# Mutating a nanobody against an Azospirillum FluMu domain protein

The target is the Mu-like prophage FluMu N-terminal domain-containing protein from Azospirillum.

Target sequence: MAKLRLLATVKVAKETTLRPGAVIEVKDPEDEQAASLVARGFARWVKPGDEAEGEALPLDRIIAAIGKLDPANAKHFKGGKPELKALGDVLGADITADQRDQAWAALQG

Starting nanobody, numbered sequentially rather than by an antibody scheme: QLQLVESGGGLVQAGGSMRLSCAASRNIRAVLVGWHRQAPGKQRELVAKIWLTGTDYADSVKGRFTISRDNTKNTVYLQMNSLKVEDTAVYYCAAFDPAEGPLYWGQGTQVTVSS

This is the structural model for those sequences.
């Protein structure tokens, strides 16, 4: 299985639009649609184990997004940390656990 | 453990101003802090809250009250202007650290607005 990270907002199906930072599994690394996305600069290949390397967002944007969450809302915070889905919804882009952890640690400081 | 100590309450004439302080025993940079109040015979109500740079207010105090934080002093303030008799209550500071879980309350400070 190869993995593809989006660099832009891409409509991948009639009812499905993915945003920058989203990771898609690709069964066939020679898939024409995947190759086209990469060639157009809308995606890049990621190696297994490099999924933790996130969308290139400034840390300050992620910190500001945490400020938009409700710390008492269980959908926004679980296990004492901001939830990735909640942050992605605020940012309009998917981020990794490493990016979330860096931003959260900077706020706790 | 997080300890909260309110101060600054007292007697003030209607139309006057007063500032409440809530001193925390540790860093509250990433802690949700709110001011609540309870008048005799009424339920405790949220007045204002601050989370990072974001603030929110009860409709009854918008434009008159301002919540702020000084992270170097681990202190949250409630500036109360244009005070009305109906603002008379015990004011409580409350804090919720999402990393630690429990809600903490201060002891309360009495605010009395005379006409």
């Amino acid at each position: 299985m190869a993995k593809l990270r989006l660099l832009a907002t891409v409509k991948v199906a009639k009812e499905t639009t993915l945003r920058p930072g989203a990771v898609i599994e690709v069964k066939d690394p020679e898939d024409e649609q995947a190759a086209s996305l990469v060639a157009r600069g809308f995606a890049r290949w990621v190696k297994p184990g490099d999924e933790a390397e996130g969308e290139a967002l400034p840390l300050d944007r992620i910190i500001a997004a945490i400020g938009k969450l409700d710390p008492a809302n269980a959908k926004h915070f679980k296990g004492g940390k901001p939830e990735l889905k909640a942050l992605g919804d605020v940012l309009g882009a998917d981020i990794t656990a490493d990016q979330r952890d860096q931003a959260w640690a900077a706020l706790q400081g | 453990q997080l300890q909260l100590v309110e101060s600054g309450g007292g007697l003030v004439q209607a139309g006057g101003s007063m500032r409440l302080s809530c001193a925390a025993s540790r860093n509250i940079r990433a802690v949700l802090v709110g001011w609540h109040r309870q008048a005799p015979g009424k339920q405790r109500e949220l007045v204002a809250k601050i989370w990072l740079t974001g603030t929110d207010y009860a409709d009854s105090v918008k434009g008159r009250f301002t919540i702020s934080r000084d992270n170097t002093k681990n202190t949250v303030y409630l500036q109360m202007n244009s005070l009305k008799v109906e603002d008379t209550a015990v004011y409580y500071c409350a804090a919720f650290d999402p990393a630690e879980g429990p809600l903490y309350w201060g002891q309360g400070t009495q605010v009395t607005v005379s006409s």

All structures and outcomes here come from computation, and none has been measured in the lab.

1. A30G removes the methyl group of a CDR1 alanine that rests against the target's W104, L107 and Q108. The variant ranks worse than the starting design and has no reliable placement on the target. The methyl probably fills a small space against that helix, and glycine may also loosen the loop.

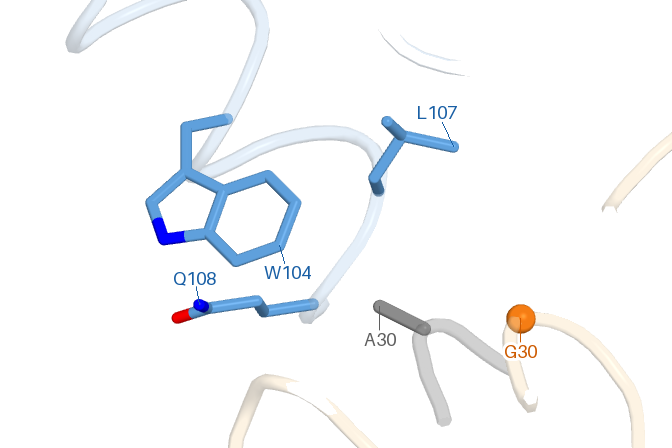
A30G beside target W104, L107 and Q108, with the old side chain in gray, the new one in orange and target residues in blue. Here and below, any dashes link polar atoms that lie close in one sampled model; the text goes by what most predictions agree on, which may be fewer bonds.

2. P98L replaces a CDR3 proline that sits against target P71, F77 and W104. The result is a predicted loss, with an uncertain binding mode. Leucine is still hydrophobic, so this patch may depend on proline's compact shape or its restraint of the backbone.

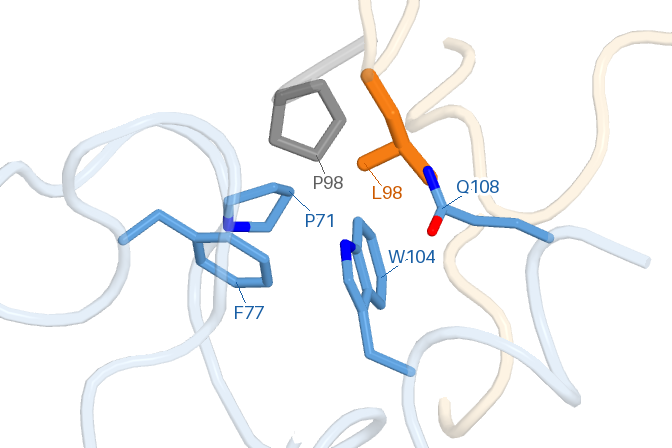
P98L overlaid on the earlier design's pose, with target P71, F77, W104 and Q108.

3. W51L/A99D changes CDR2 and CDR3. The binder's W51 hydrogen-bonds to the backbone of target I66 and L69 and lies against G67, P71, F77 and W104, while its A99 only grazes target G80 and Q108. The pair ranks worse. No dependable complex emerges, and either the lost indole or the added charge could be responsible.

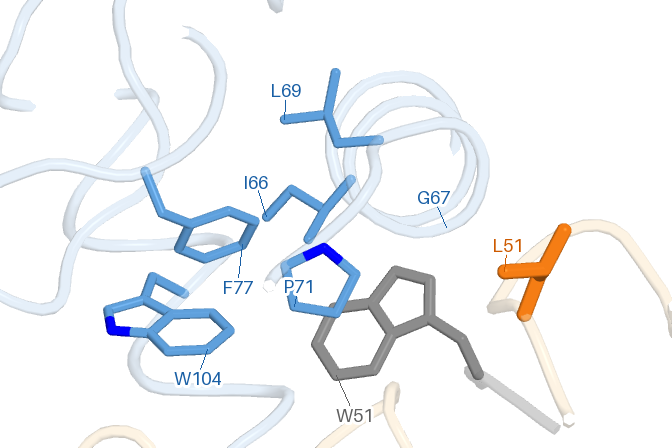
W51L overlaid on the earlier pose, with target I66, G67, L69, P71, F77 and W104.

4. W51L alone exchanges that same broadly contacting tryptophan and leaves the binder's A99 in place. It ranks worse than the start, again without a clear placement, so this mutation is unfavorable even without the aspartate. Leucine probably falls short because it has neither the wide ring face nor the indole NH donor.

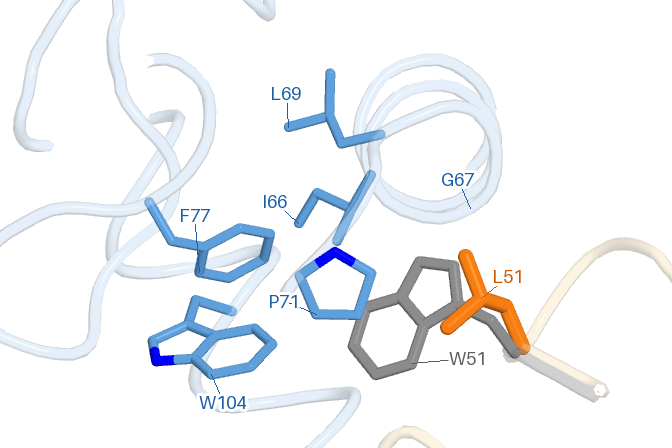
The single mutation W51L on the earlier pose, among target I66, G67, L69, P71, F77 and W104.

5. L32A/L52K shortens a CDR1 leucine that touches target P71 and puts a charge on the CDR2 position facing target I66, G67 and L107. Together they give a predicted loss, and the binding mode is unresolved. Both plausibly weaken nonpolar packing, though their effects cannot be separated.

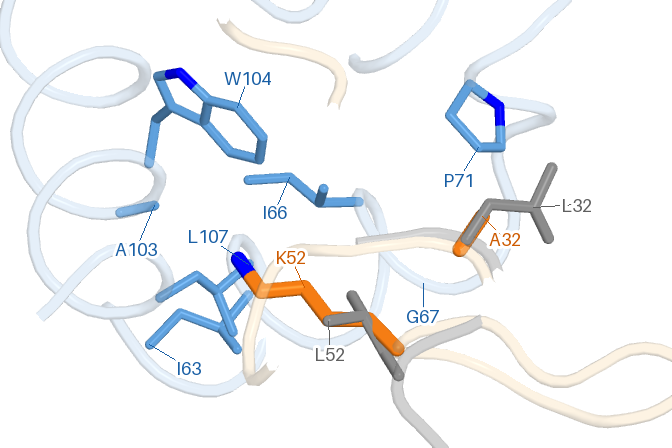
L52K and L32A on the earlier pose, with target I63, I66, G67, P71, A103, W104 and L107.

6. P98S puts a small polar residue where the binder's proline meets target P71, F77 and W104. This ranks worse and cannot be placed with confidence. Since leucine and serine both lose ground, the ring itself seems to matter, for its fit or its rigidity.

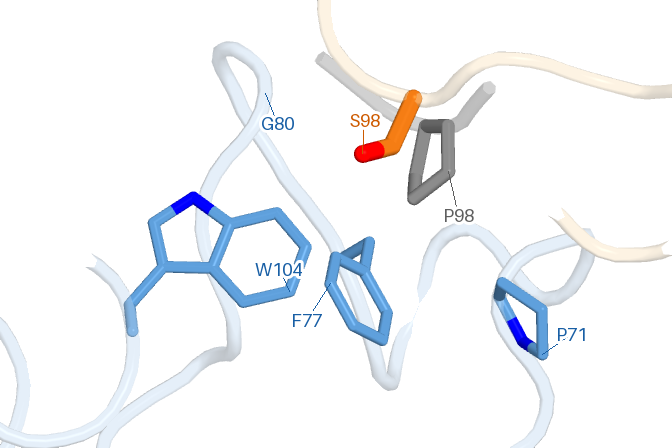
P98S superimposed on the earlier pose, near target P71, F77, G80 and W104.

7. A30F/A99S adds an aromatic ring at the alanine facing target W104, L107 and Q108, and a hydroxyl at the alanine brushing target G80 and Q108. The prediction is a loss, so the starting nanobody remains the best design so far. With no trustworthy pose, crowding by the ring and a poorly accommodated hydroxyl are both only possibilities.

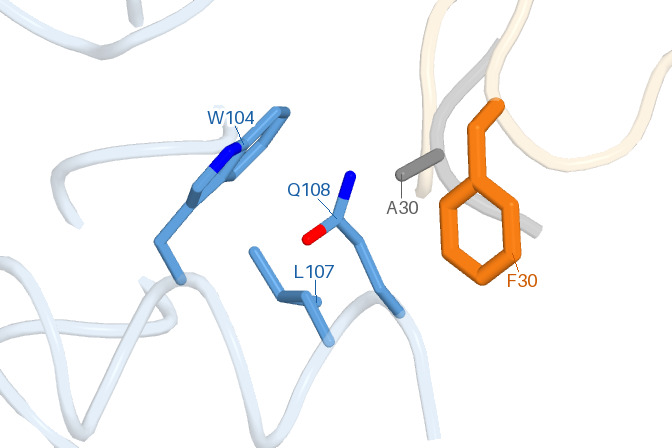
A30F with target W104, L107 and Q108.

8. G54N/P102R alters a CDR2 glycine and a CDR3 proline, neither in regular contact with the target. The variant ranks far better and becomes the best design so far. N54 now hydrogen-bonds to the backbone of target G67, while the binder's R102 finds no lasting partner. A glycine leaves its backbone accessible to a polar side chain, making the new bond an attractive explanation, but an indirect contribution from P102R cannot be excluded.

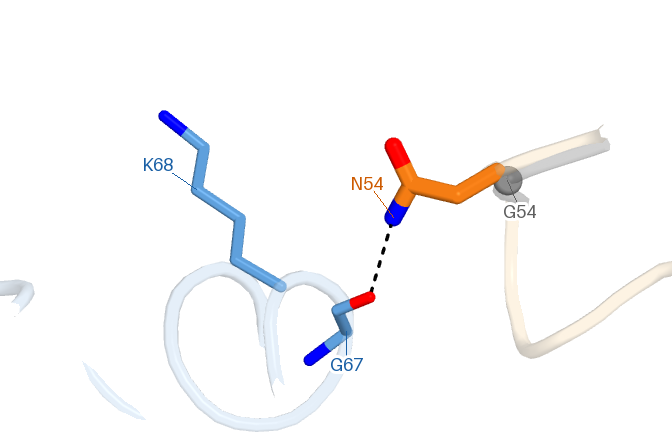
G54N beside target G67 and K68.

9. L52F/T53E/F96Y changes three binder residues: L52 lies against target I66, G67 and L107, T53 has no consistent contact, and F96 touches target P71 and A72. This is a predicted gain, and all three are carried forward. F52 keeps the leucine's partners, E53 stays unengaged, and Y96 retains only target P71. Elsewhere, the binder's N27 gains a hydrogen bond to the backbone of target L107, its A99 settles against target W104, and its W51 trades packing on target W104 for I66. The interface may simply seat better, though no single mutation can be credited.

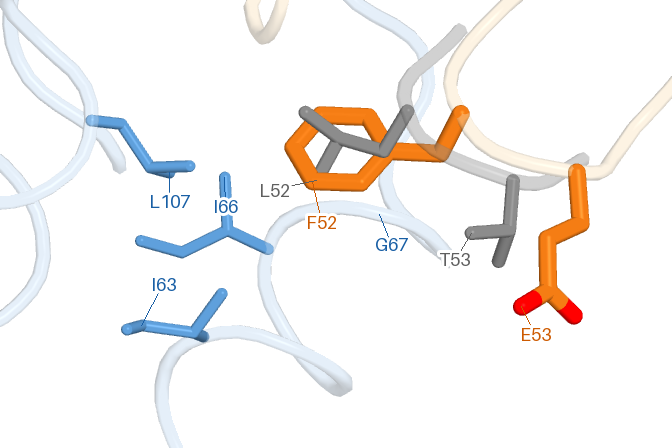
L52F and T53E with target I63, I66, G67 and L107.

10. A99S adds a hydroxyl to the alanine now resting on target W104. The predicted loss is large. S99 only skims target G80, W104 and Q108. Although the binder's Y96 picks up target A72, its N27 loses the bond to target L107 and its F52 leaves target I66. A nonpolar methyl apparently suits the tryptophan surface better than a hydroxyl, which is costly to remove from water.

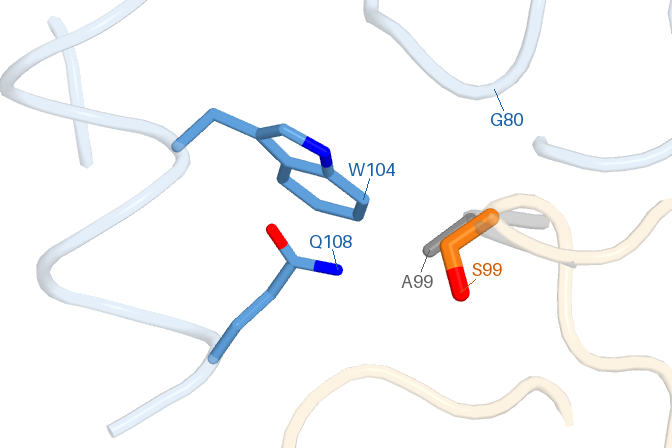
A99S near target G80, W104 and Q108.

11. A30L/N54T/A99D replaces the alanine against target W104 and L107, the asparagine bonded to target G67, and the alanine on target W104. It ranks far worse than the best design so far, with no convincing placement. Each mutation is suspect: leucine may crowd the helix, threonine may not reach the backbone, and aspartate brings charge to an aromatic surface.

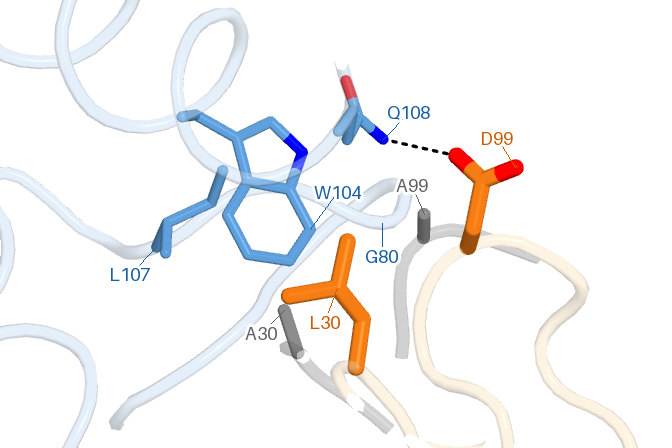
A30L and A99D with target G80, W104, L107 and Q108.

12. A30V puts a branched side chain where alanine meets target W104 and L107. The variant ranks worse. Valine keeps both partners, but the binder loses N27's hydrogen bond, W51's packing on target I66 and A99's on target W104. The added bulk probably nudges neighboring loops out of position. Taken with A30G, this suggests a space sized for a methyl.

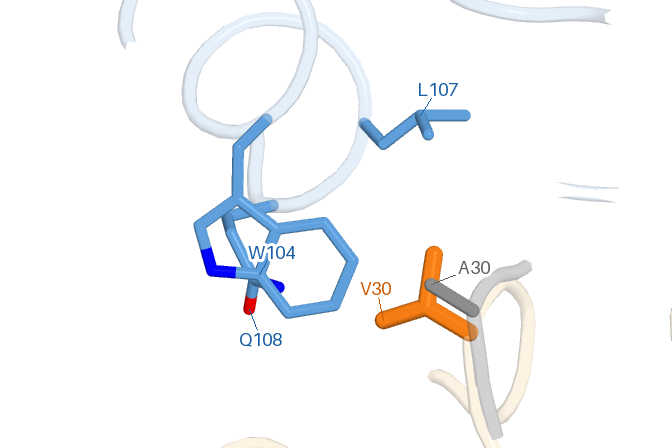
A30V beside target W104, L107 and Q108.

13. P98G/A99S changes adjacent CDR3 residues, the proline lying on target P71 and F77 and the alanine on target W104. A large predicted loss follows, and the binding mode becomes uncertain. A99S was already very costly alone, so glycine's share is unknown, although extra flexibility could well hurt here.

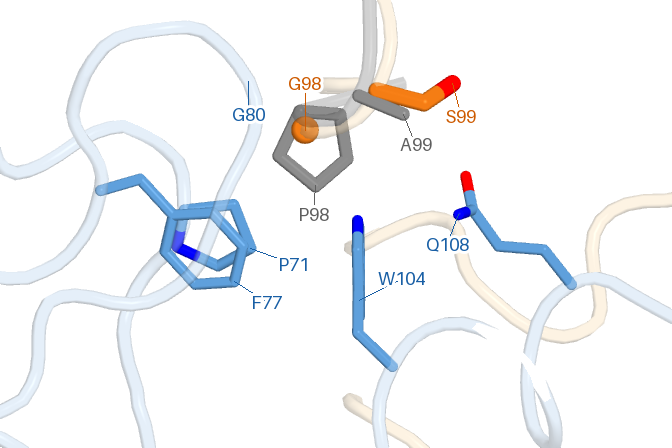
P98G and A99S with target P71, F77, G80, W104 and Q108.

14. W51H/A99N introduces two polar side chains. At this stage the binder's W51 contacts target I66, G67, P71 and F77 and hydrogen-bonds to the backbone of G67 and L69, while its A99 sits on target W104. The combination ranks far worse and yields no reliable pose. Histidine can donate a hydrogen bond but probably covers too little surface, and asparagine may suit position 99 as poorly as serine does.

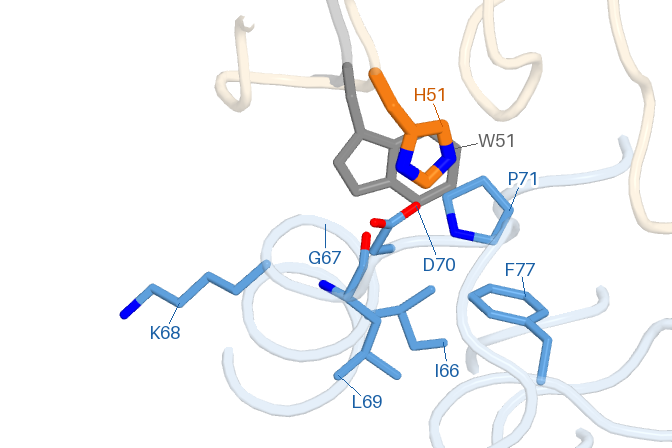
W51H among target I66, G67, K68, L69, D70, P71 and F77.

15. N27F/A30Y brings aromatic rings into CDR1, replacing the asparagine bonded to the backbone of target L107 and the alanine against target W104 and L107. It ranks far worse. F27 makes no lasting contact, whereas Y30 touches target W104, L107 and Q108. The binder's Y96 gains target A72, but its A99 comes off target W104. The added contacts evidently do not make up for the lost hydrogen bond and disturbed packing.

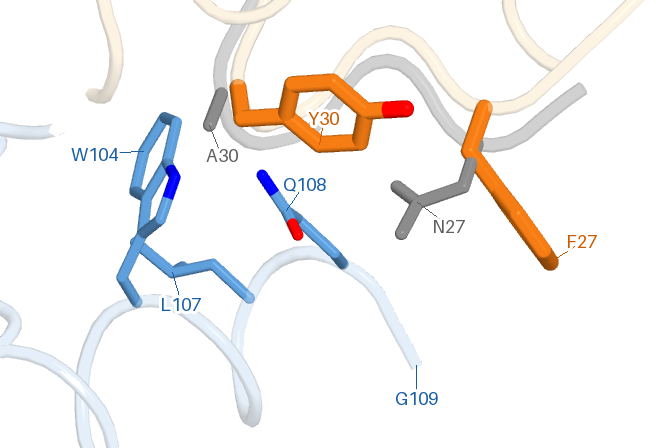
A30Y and N27F with target W104, L107, Q108 and G109.

16. N54H/Y96R swaps the asparagine bonded to target G67 and the tyrosine lying on target P71. The outcome is a predicted loss. H54 preserves the backbone hydrogen bond, but R96 hardly reaches the target's proline. Aromatic rings stack well on proline, so Y96R is the likelier cause, though it is not tested alone.

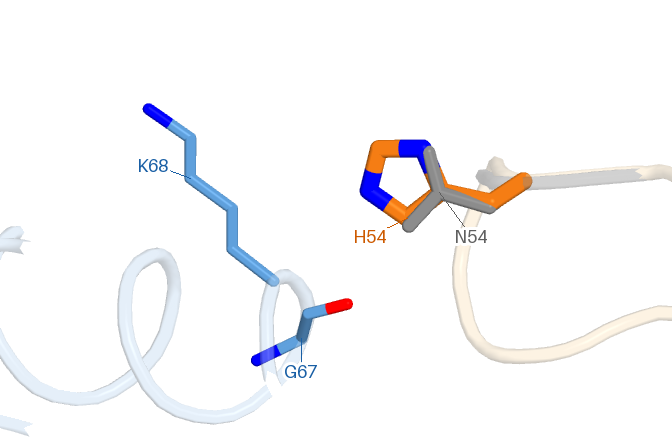
N54H beside target G67 and K68.

17. A30G/W51F/F52L shrinks three binder residues: A30 on target W104 and L107, W51 with its packing and its bonds to the backbone of target G67 and L69, and F52 on target I66, G67 and L107. This variant ranks far worse. F51 and L52 keep their packing partners, but F51 cannot make the hydrogen bonds and G30 scarcely meets the helix. The binder's N27 bond and A99 packing also disappear. Its N54, Y96 and P98 gain packing on target G67, A72 and W104, respectively, which apparently cannot compensate.

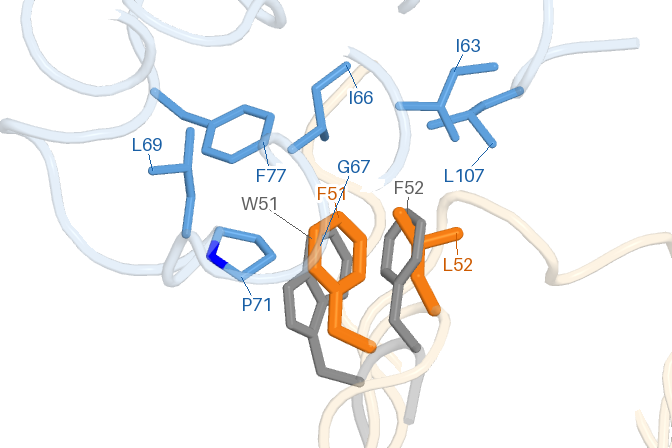
W51F and F52L with target I63, I66, G67, L69, P71, F77 and L107.

18. L103D places an acidic side chain at a CDR3 leucine that has no persistent target contact. It ranks better and is kept in the best design so far. D103 does not engage the target either, so the contacts do not explain the gain. An effect on loop conformation or overall charge is conceivable.

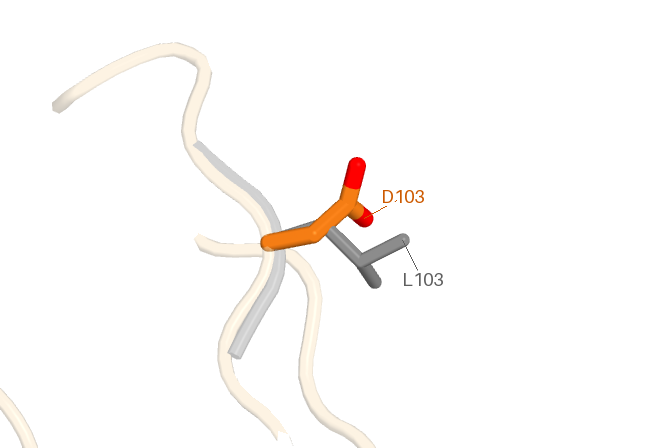
L103D, with no target residue close enough to be drawn.

19. W51L, now in the updated design, removes the indole that covers target I66, G67, P71 and F77 and bonds to the backbone of G67 and L69. The predicted loss is large, and the nanobody has no well-defined placement. The accumulated mutations seem unable to stand in for the tryptophan's surface and hydrogen bonding.

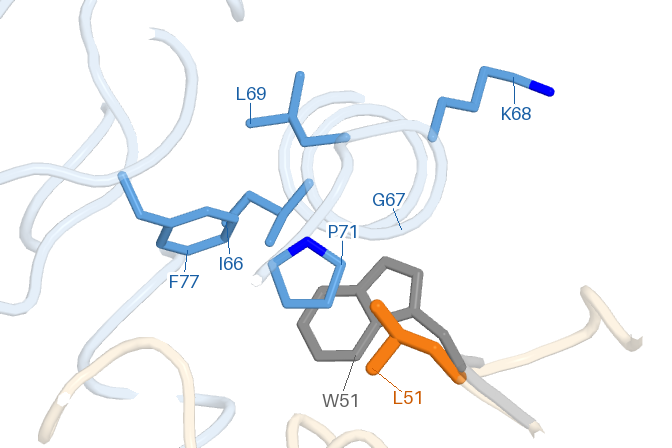
W51L overlaid on the earlier pose, with target I66, G67, K68, L69, P71 and F77.

The best design overall is variant 18, which carries L52F/T53E/G54N/F96Y/P102R/L103D. It ranks far better than the start, and its interface is predicted with confidence.

Final sequence: QLQLVESGGGLVQAGGSMRLSCAASRNIRAVLVGWHRQAPGKQRELVAKIWFENTDYADSVKGRFTISRDNTKNTVYLQMNSLKVEDTAVYYCAAYDPAEGRDYWGQGTQVTVSS

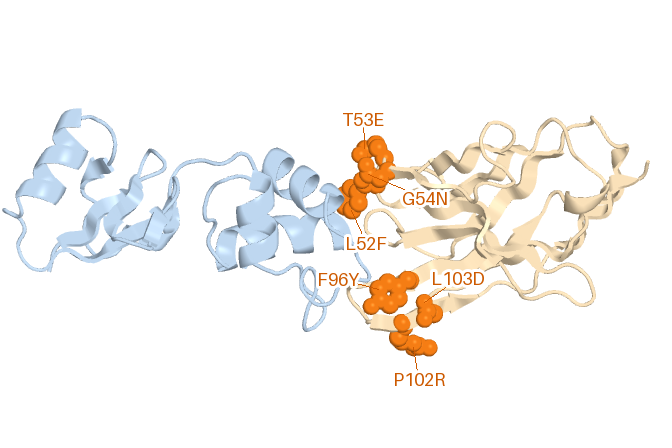
The whole final complex, with the target in pale blue, the binder in pale orange and side chains that differ from the start as orange spheres.

Against this target, the predictions favor close nonpolar packing combined with hydrogen bonds to the target's backbone. In CDR2 that means tryptophan at 51, spanning target I66, G67, P71 and F77 while bonding to the backbone. Next to it, the favored design has a hydrophobic residue at 52 and a hydrogen-bonding one at 54, facing target G67. In CDR1, N27 adds a bond to the backbone of target L107, and R29 leans on that same residue.

Around target W104, the predictions prefer small nonpolar side chains, with alanine at binder positions 30 and 99. Around target P71 and F77 they prefer proline at 98, with the binder's L32 and an aromatic residue at 96 also covering P71. Single mutations support the choices at 30, 51, 98 and 99, and aspartate at 103 away from the interface. The evidence for 27, 32, 52, 54 and 96 comes from combined mutations, as does that for the noncontacting E53 and R102.

The changes to avoid, according to these predictions, are shrinking W51, replacing P98, making A30 either smaller or larger, and putting a polar or charged side chain at 99.